# Mutations at an antibody interface with an Aspergillus cold-shock domain

The target was a cold-shock domain (CSD)-containing protein from Aspergillus, possibly a single domain of it, and the binder was an antibody Fv.

Target sequence: MPQGVVVFFDPQGYGVISQDSSEQKFPFYGTDIVVGEDEEPSFPHPTTKVQFEVEEQDGQKLAVKIKFIN

Starting Fv: VH: EVKLEESGGGLVQPGGSMKLSCVASRFTFSKHYMNWVRQSPEKGLEWVAQIRDKSKNYATHYAESVKGRFTISRDDSKSSVYLQMNNLRAEDTGIYYCTGGFFPNWGQGTLVTVSA VL: DIVMTQAAPSVPVTPGESVSISCRSSKSLLRNDGYSDLYWFLQRPGQSPQLLIYRASLRYSGVPDRFSGSGSGTAFTLRISRVEAEDVGVYYCMQNLEKPYTFGAGTKLELK

Here is the predicted structure of the unmutated complex.
């Protein structure tokens, strides 16, 4: 599972993750952070550590299924 | 830049119904939660309802003051969020705004007046 | 419900001066990531609210750096350095820690 850190997240609901091993950047949507229906969504801040998957959507590689880690 | 445009407000009698619309452009609407917030001189800014995206099964949440009377819905193919308001009361009078899940951009608002 | 209190209904200021606007919550807004779920908005006359500060201290994109937020838990401050005429309006705080999301009553910034 790729791991990285959040570079930024905008209240518009999008951000960028930098993968730890490659420093490759992946855009992501806040709705791709794993939370329950009744759980308030976590707002990732710069340096938040994450585990994620990569999917290609419309010719763009995105980070998805994002989970916060320590 | 994201643009939100509310419509559908107007004058309505107590007990009446009205449906508000909000059309979004310049972003991937289907990847965002949406909120309705209203503003009145007496109560100020008041959050009304939220609808989540498809990955959260379009889950909905309501302020207690509107629960059972208002229904939030969305149509991702039209980049639109709606608020069906039934059994309207004088205290529902106000300017209704739509905004994103983290309140980044707000539309211009649409005025709802509930008066005899 | 979490009550958001802005004790000052208005604050007069001379252009070029700095001001602070206070907001208190009836419950801690601190999350376990060390951030507080407190937002600041400006509503200029005749306009809809616009986001200034999120998570108590983070400046939204495009907001001038003369705006800064501080505080944690239950007490928060918005500071405006070198106030300009375009800063006139009503400033609202809001919490989104838990539903229903709730707003303060607003603090009007007036030029003198």

The site comprised the target's Phe9 to Gly13, Tyr29 to Asp32, a partly acidic loop from Val35 to His45, and Gln57. Binder residues are marked HC (heavy chain) or LC (light chain) and numbered sequentially along each chain; unmarked residues belong to the target. All structures and outcomes were computed rather than measured, with each effect derived by comparing predicted interfaces. Each variant was judged against the parent sequence, the best design up to that point.

## The heavy-chain loops and their surroundings

The first variant carried glycine in place of HC Tyr33, which packed on Thr31 and Pro41, and leucine in place of HC Arg52, which hydrogen-bonded to the backbone of Glu37 and Glu39. The predicted effect was much weaker binding. No reliable complex emerged, plausibly because both an aromatic surface and a cation suited to the acidic loop were gone.

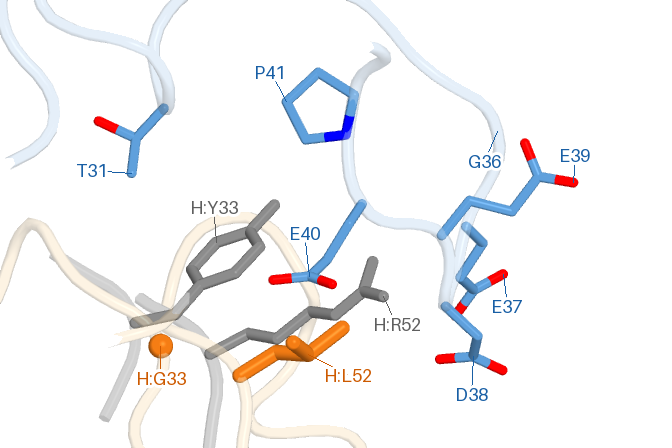
HC Gly33 and Leu52 near target Thr31 and Gly36 to Pro41, with old side chains gray, new ones orange and target residues blue. Dashes in these pictures mark polar contacts in a single prediction; the discussion ignores those that don't recur across predictions.

Glycine in place of HC Tyr33 was next paired with valine in place of HC Arg52, altering the same contacts. The predicted effect on affinity was strongly detrimental. The complex was again uncertain; valine, like leucine, has no side-chain donor for backbone carbonyls.

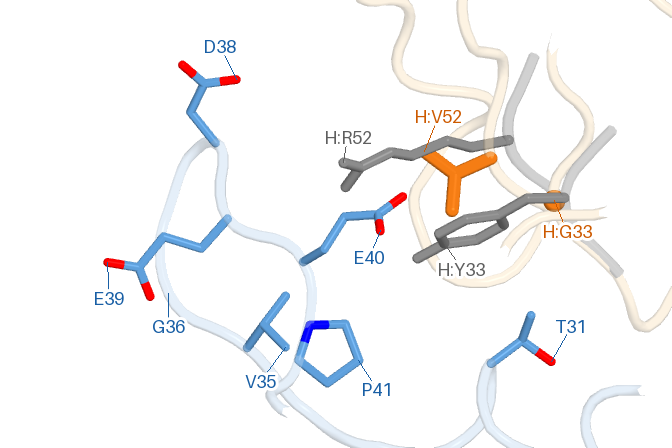
HC Gly33 and Val52 near target Thr31, Val35 and Asp38 to Pro41.

Methionine in place of HC Lys31, which formed a salt bridge with Asp32 and contacted Tyr29 and Thr31, came with leucine in place of LC Arg31 and lysine in place of LC Asn96, both on the fringe of Glu40. Compared with the parent sequence, this produced looser modelled binding. Methionine kept only the Tyr29 packing, the leucine made no lasting contact, and HC Thr28 left Tyr29. A new salt bridge from LC Lys96 to Glu40 apparently could not compensate.

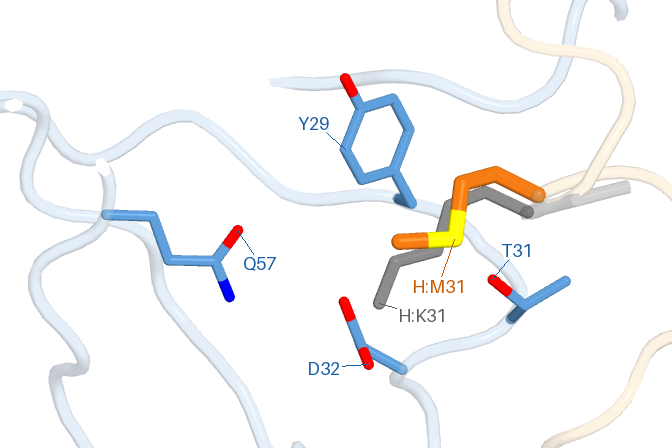
HC Met31 near target Tyr29, Thr31, Asp32 and Gln57.

Tryptophan in place of HC His32, which hydrogen-bonded to the Gln12 backbone, was combined with histidine in place of HC Pro104, which rested on Pro11 and Gln12. The pair was predicted to hurt binding severely. No dependable arrangement was found, perhaps because larger rings crowded this turn of the target.

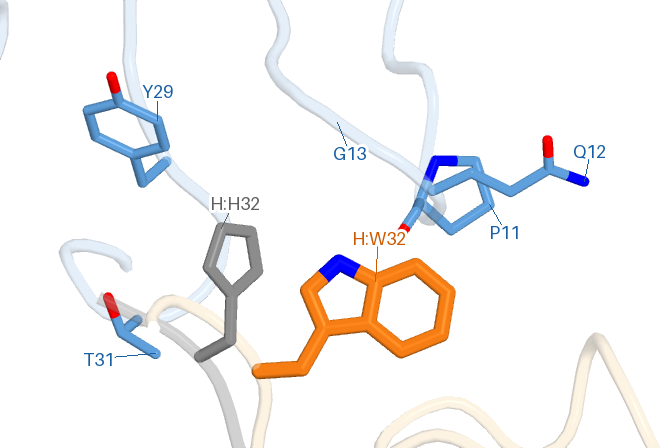
HC Trp32 near target Pro11 to Gly13, Tyr29 and Thr31.

Asparagine in place of HC Lys56, which bonded to the Thr31 backbone and packed on Val35, accompanied tyrosine in place of the peripheral LC Arg31. Predicted binding worsened. Asparagine kept the bond but not the packing, and tyrosine engaged Ser42. Loss of the salt bridge between HC Lys31 and Asp32 may have mattered more.

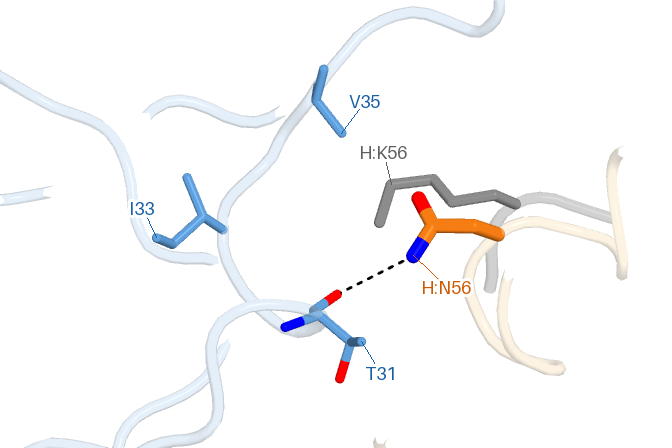
HC Asn56 near target Thr31, Ile33 and Val35.

Asparagine in place of HC Lys56 was then tested with alanine in place of LC Glu98, which only brushed Glu40. With these introduced, binding was expected to improve, and the variant became the parent sequence. HC Lys31 gained a hydrogen bond to Gln57, and LC Arg31 engaged Glu40. The contrast with the preceding variant pointed to the light-chain mutations, possibly through a more favorable charge near the acidic loop.

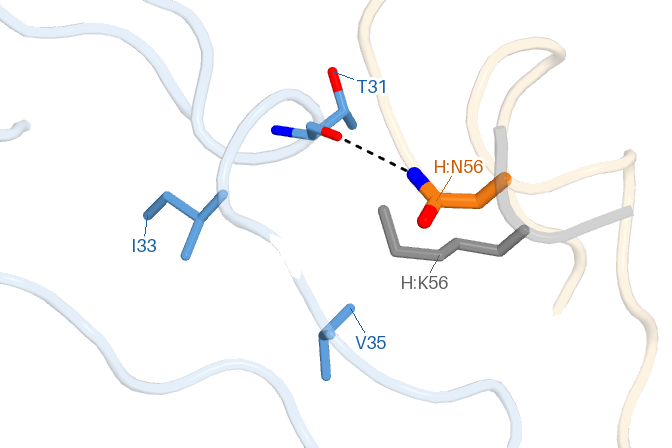
HC Asn56 beside target Thr31, Ile33 and Val35.

Glutamate in place of HC Arg52, now bonded to the backbone of Gly36, Glu37 and Glu39, was paired with serine in place of HC Phe102, which lay against Phe9, Pro11, Pro41 and Phe43. The computed effect was far weaker binding. The model settled on no credible complex, consistent with charge repulsion at the loop and an uncovered hydrophobic patch.

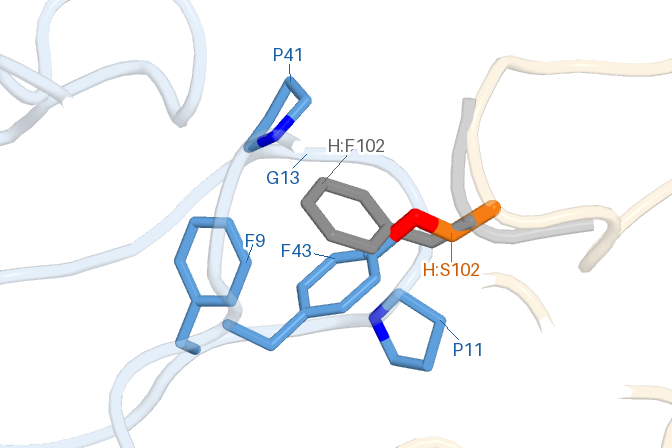
HC Ser102 near target Phe9, Pro11, Gly13, Pro41 and Phe43.

## Around Pro11, Glu40 and Phe43

Proline in place of LC Asp33, which touched His45, came with tryptophan in place of LC Tyr60, which packed on Pro11 and hydrogen-bonded to Gln12. No real effect on affinity was expected, and the parent sequence stayed. Proline still met His45, while tryptophan spread over Asp10 to Gln12, perhaps offsetting the lost hydrogen bond with broader packing.

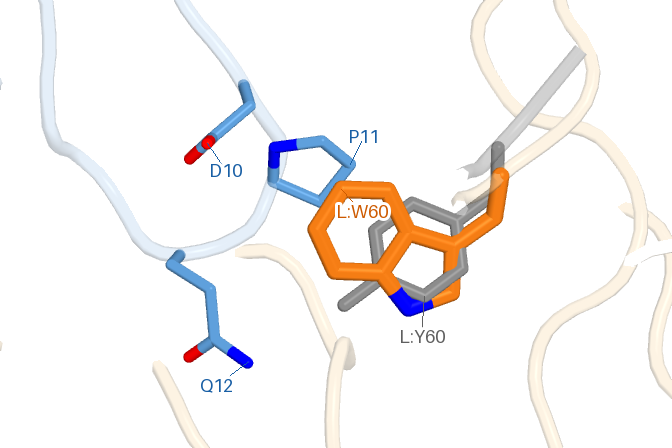
LC Trp60 near target Asp10, Pro11 and Gln12.

Tryptophan in place of HC Tyr33, on Thr31 and Pro41, was combined with arginine in place of LC Lys99, a salt-bridge partner of Glu40. Relative to the parent sequence, they gave looser predicted binding. Both new residues kept the old contacts, so apart from LC Arg31 no longer packing on Glu40, the interface offered little explanation.

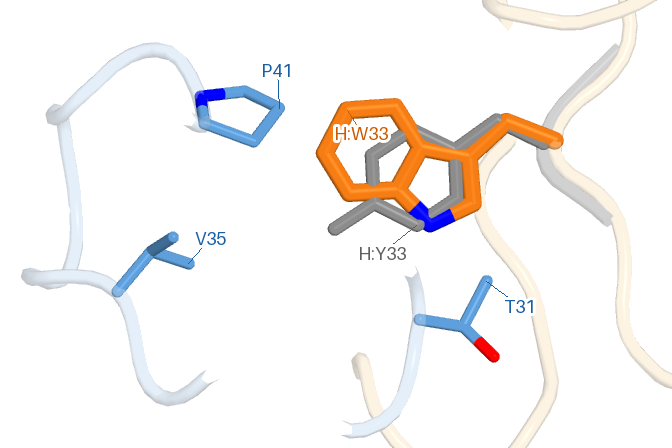
HC Trp33 near target Thr31, Val35 and Pro41.

Phenylalanine in place of LC Tyr54, a framework residue on Pro11 and Phe43, accompanied methionine in place of LC Leu97, at the edge of Glu40. The pair was predicted to help binding and was carried forward. Their own contacts were unchanged, although LC Arg55 moved its hydrogen bond from the Phe43 backbone to His45. The tyrosine hydroxyl seemed dispensable against nonpolar partners.

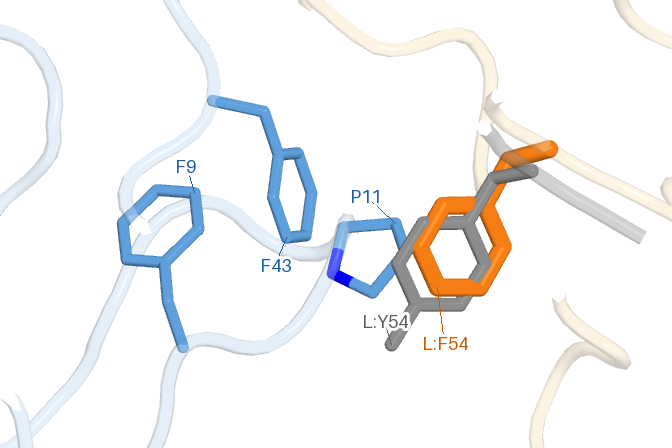
LC Phe54 near target Phe9, Pro11 and Phe43.

Tyrosine in place of HC Phe102 and leucine in place of LC Phe54 then altered both rings lying on Pro11 and Phe43. Modelled binding improved, giving a new parent sequence. Both positions kept their packing, the tyrosine added a hydrogen bond to the Ser42 backbone, and LC Leu58 reached Phe43 and His45. The smaller leucine may have allowed this closer approach.

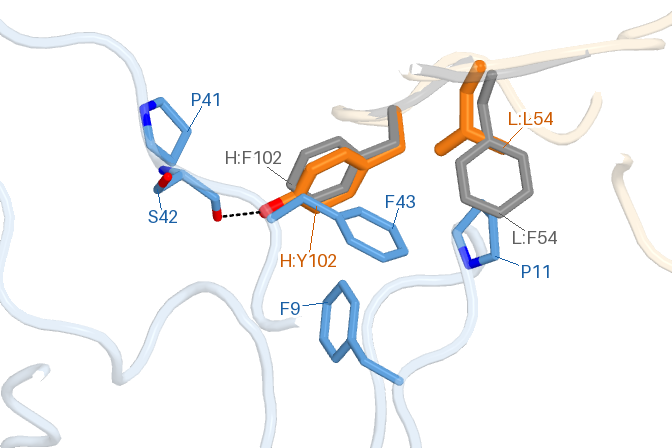
HC Tyr102 and LC Leu54 near target Phe9, Pro11 and Pro41 to Phe43.

## The Thr31 and His45 flanks and the surface between

Tyrosine in place of HC Ser55, bonded to the Thr31 backbone, was paired with serine in place of LC Tyr101, which packed on and hydrogen-bonded to Glu40. If both were introduced, binding was expected to weaken greatly. The new tyrosine lay on Gln57 instead, the serine scarcely reached Glu40, and the Asp32 salt bridge disappeared. Side-chain size probably mattered at one or both positions.

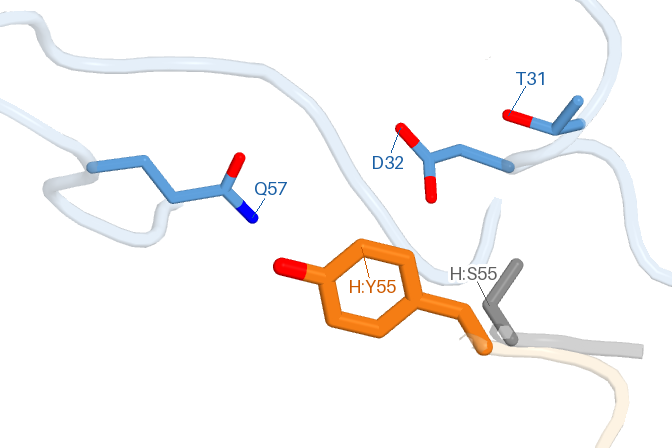
HC Tyr55 near target Thr31, Asp32 and Gln57.

Serine in place of HC Asn56, also bonded to the Thr31 backbone, came with tryptophan in place of LC Tyr35, which packed on His45. Binding was predicted to be neither stronger nor weaker, and neither mutation was kept. Tryptophan preserved the packing while serine lost contact, suggesting that this hydrogen bond contributed little.

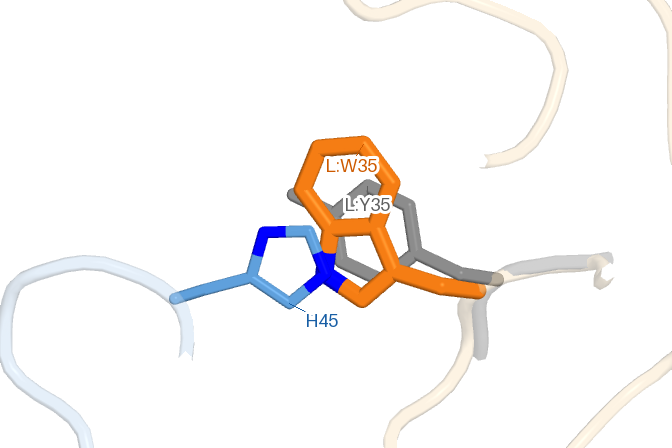
LC Trp35 near target His45.

Lysine in place of HC Asn56, at Thr31, and tyrosine in place of LC Leu54, on Pro11 and Phe43, restored two starting residues. The predicted effect on affinity was detrimental. Lysine regained Val35 and reached the Ile33 backbone, but LC Leu58 withdrew from Phe43 and His45, and HC Tyr102 lost its Ser42 bond. This fitted the inference that a smaller LC residue 54 permitted closer packing.

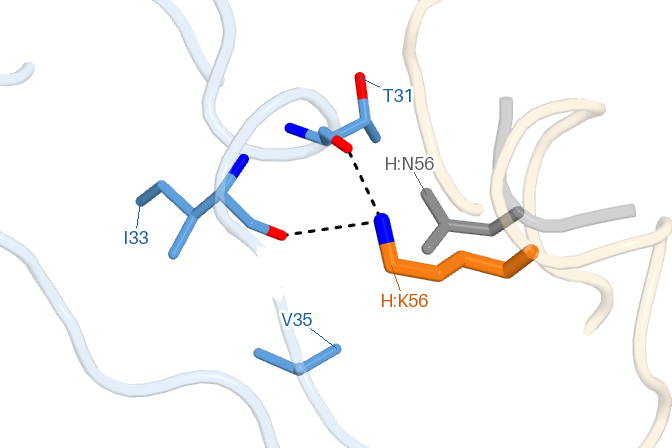
HC Lys56 near target Thr31, Ile33 and Val35.

Histidine in place of HC Tyr33, which spanned Thr31 and Pro41, was combined with isoleucine in place of LC Asp33, loosely near Ser42, Phe43 and His45. Against the parent sequence, modelled binding was much looser. Histidine touched only Thr31, isoleucine met Phe68, and the Asp32 salt bridge and some His45 contacts were lost. The smaller ring may have been too short to reach Pro41.

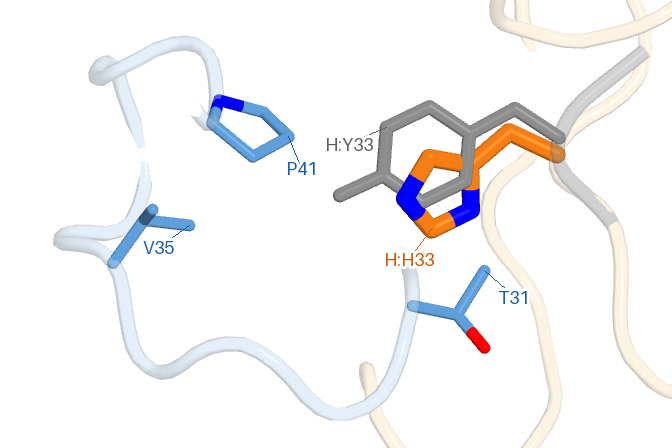
HC His33 near target Thr31, Val35 and Pro41.

Phenylalanine in place of HC Tyr102, on the Phe9 patch and bonded to Ser42, accompanied proline in place of LC Tyr60, on Pro11 and Gln12, and arginine in place of LC Ser61, near Asp10. Together they were predicted to hurt binding. Hydrophobic packing persisted, but arginine found no partner, and the missing hydrogen bonds to Ser42 and Gln12 offered a plausible cause.

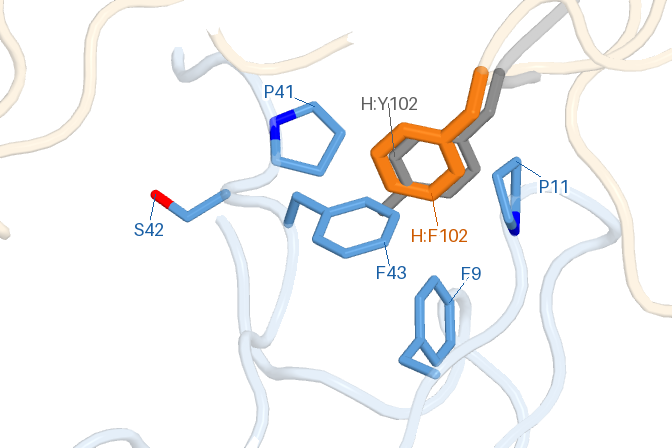
HC Phe102 near target Phe9, Pro11 and Pro41 to Phe43.

Asparagine in place of HC Tyr33 (on Thr31 and Pro41) came with methionine in place of HC Pro104 (on Pro11 and Gln12) and arginine in place of LC Leu58 (on Phe43 and His45). Predicted binding worsened sharply. Asparagine hardly reached the target, methionine traded Gln12 for Phe43, and arginine bonded to His45 but left Phe43. Neighboring heavy-chain contacts with Gln12, Tyr29 and Asp32 also failed, suggesting that CDR-H1 had been unseated.

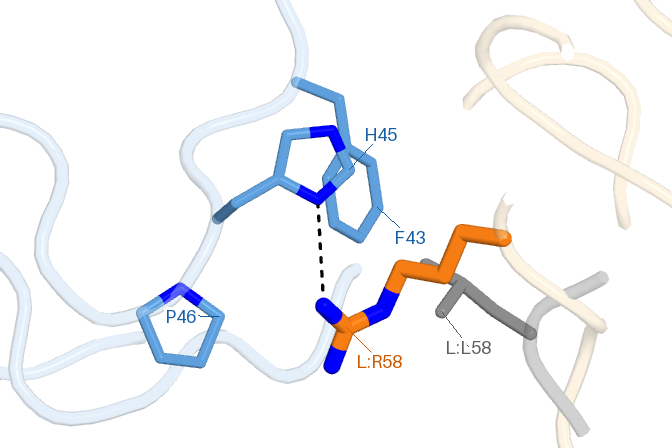
LC Arg58 near target Phe43, His45 and Pro46.

Leucine in place of HC Phe27, which had no lasting target contact, was joined by asparagine in place of HC Ala59, on Glu37, and glutamate in place of LC Ala98, near Glu40. With these introduced, binding was expected to improve, and all were kept. Their contacts were unchanged, while HC Tyr102 gained Gly13 and lost its Ser42 bond, leaving the gain largely unexplained. Neither that bond nor LC Ala98 appeared essential.

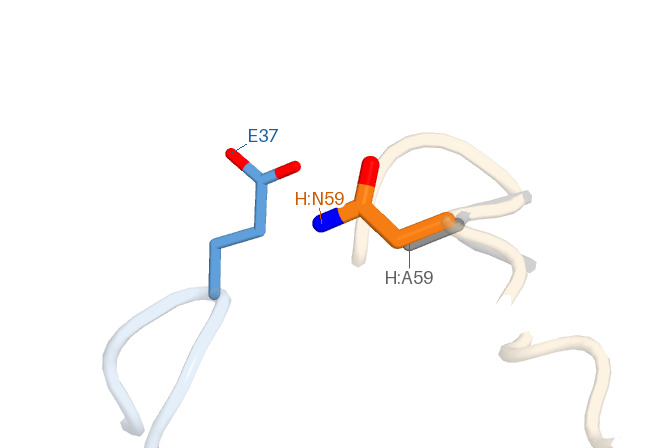
HC Asn59 near target Glu37.

## The interface as a whole

This last variant was the best overall, with a confidently modelled interface and far stronger predicted binding than the start. It retained HC Leu27, Asn56, Asn59 and Tyr102, and LC Leu54 and Met97.

Final Fv: VH: EVKLEESGGGLVQPGGSMKLSCVASRLTFSKHYMNWVRQSPEKGLEWVAQIRDKSNNYNTHYAESVKGRFTISRDDSKSSVYLQMNNLRAEDTGIYYCTGGYFPNWGQGTLVTVSA VL: DIVMTQAAPSVPVTPGESVSISCRSSKSLLRNDGYSDLYWFLQRPGQSPQLLILRASLRYSGVPDRFSGSGSGTAFTLRISRVEAEDVGVYYCMQNMEKPYTFGAGTKLELK

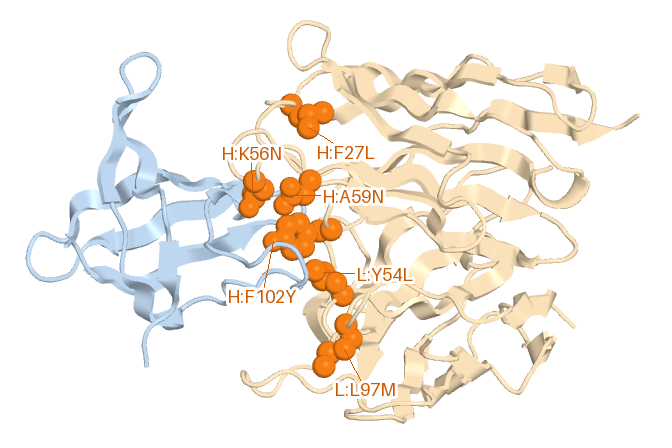
The final complex, with the target pale blue, the binder pale orange and side chains differing from the start as orange spheres.

Because mutations were always combined, preferences at single positions remained inferences. The predictions favored covering the target's Phe9, Pro11 and Phe43 patch with an aromatic residue at HC 102, flanked by proline at HC 104 and leucines at LC 54 and 58. They favored tyrosine at HC 33 across Thr31 and Pro41, and HC Lys31 paired with Asp32, a salt bridge lost only in poorer variants. The acidic loop was best served by cations and hydrogen-bond donors: HC Arg52 along its backbone, with LC Lys99 and Tyr101 at Glu40. HC 56, LC 35 and LC 60 tolerated conservative substitution.

The models argued against replacing HC Tyr33 with either smaller or larger residues, removing or reversing the charge at HC 52, shrinking HC 102 or LC 101, and adding bulk at HC 32, 55 or 104.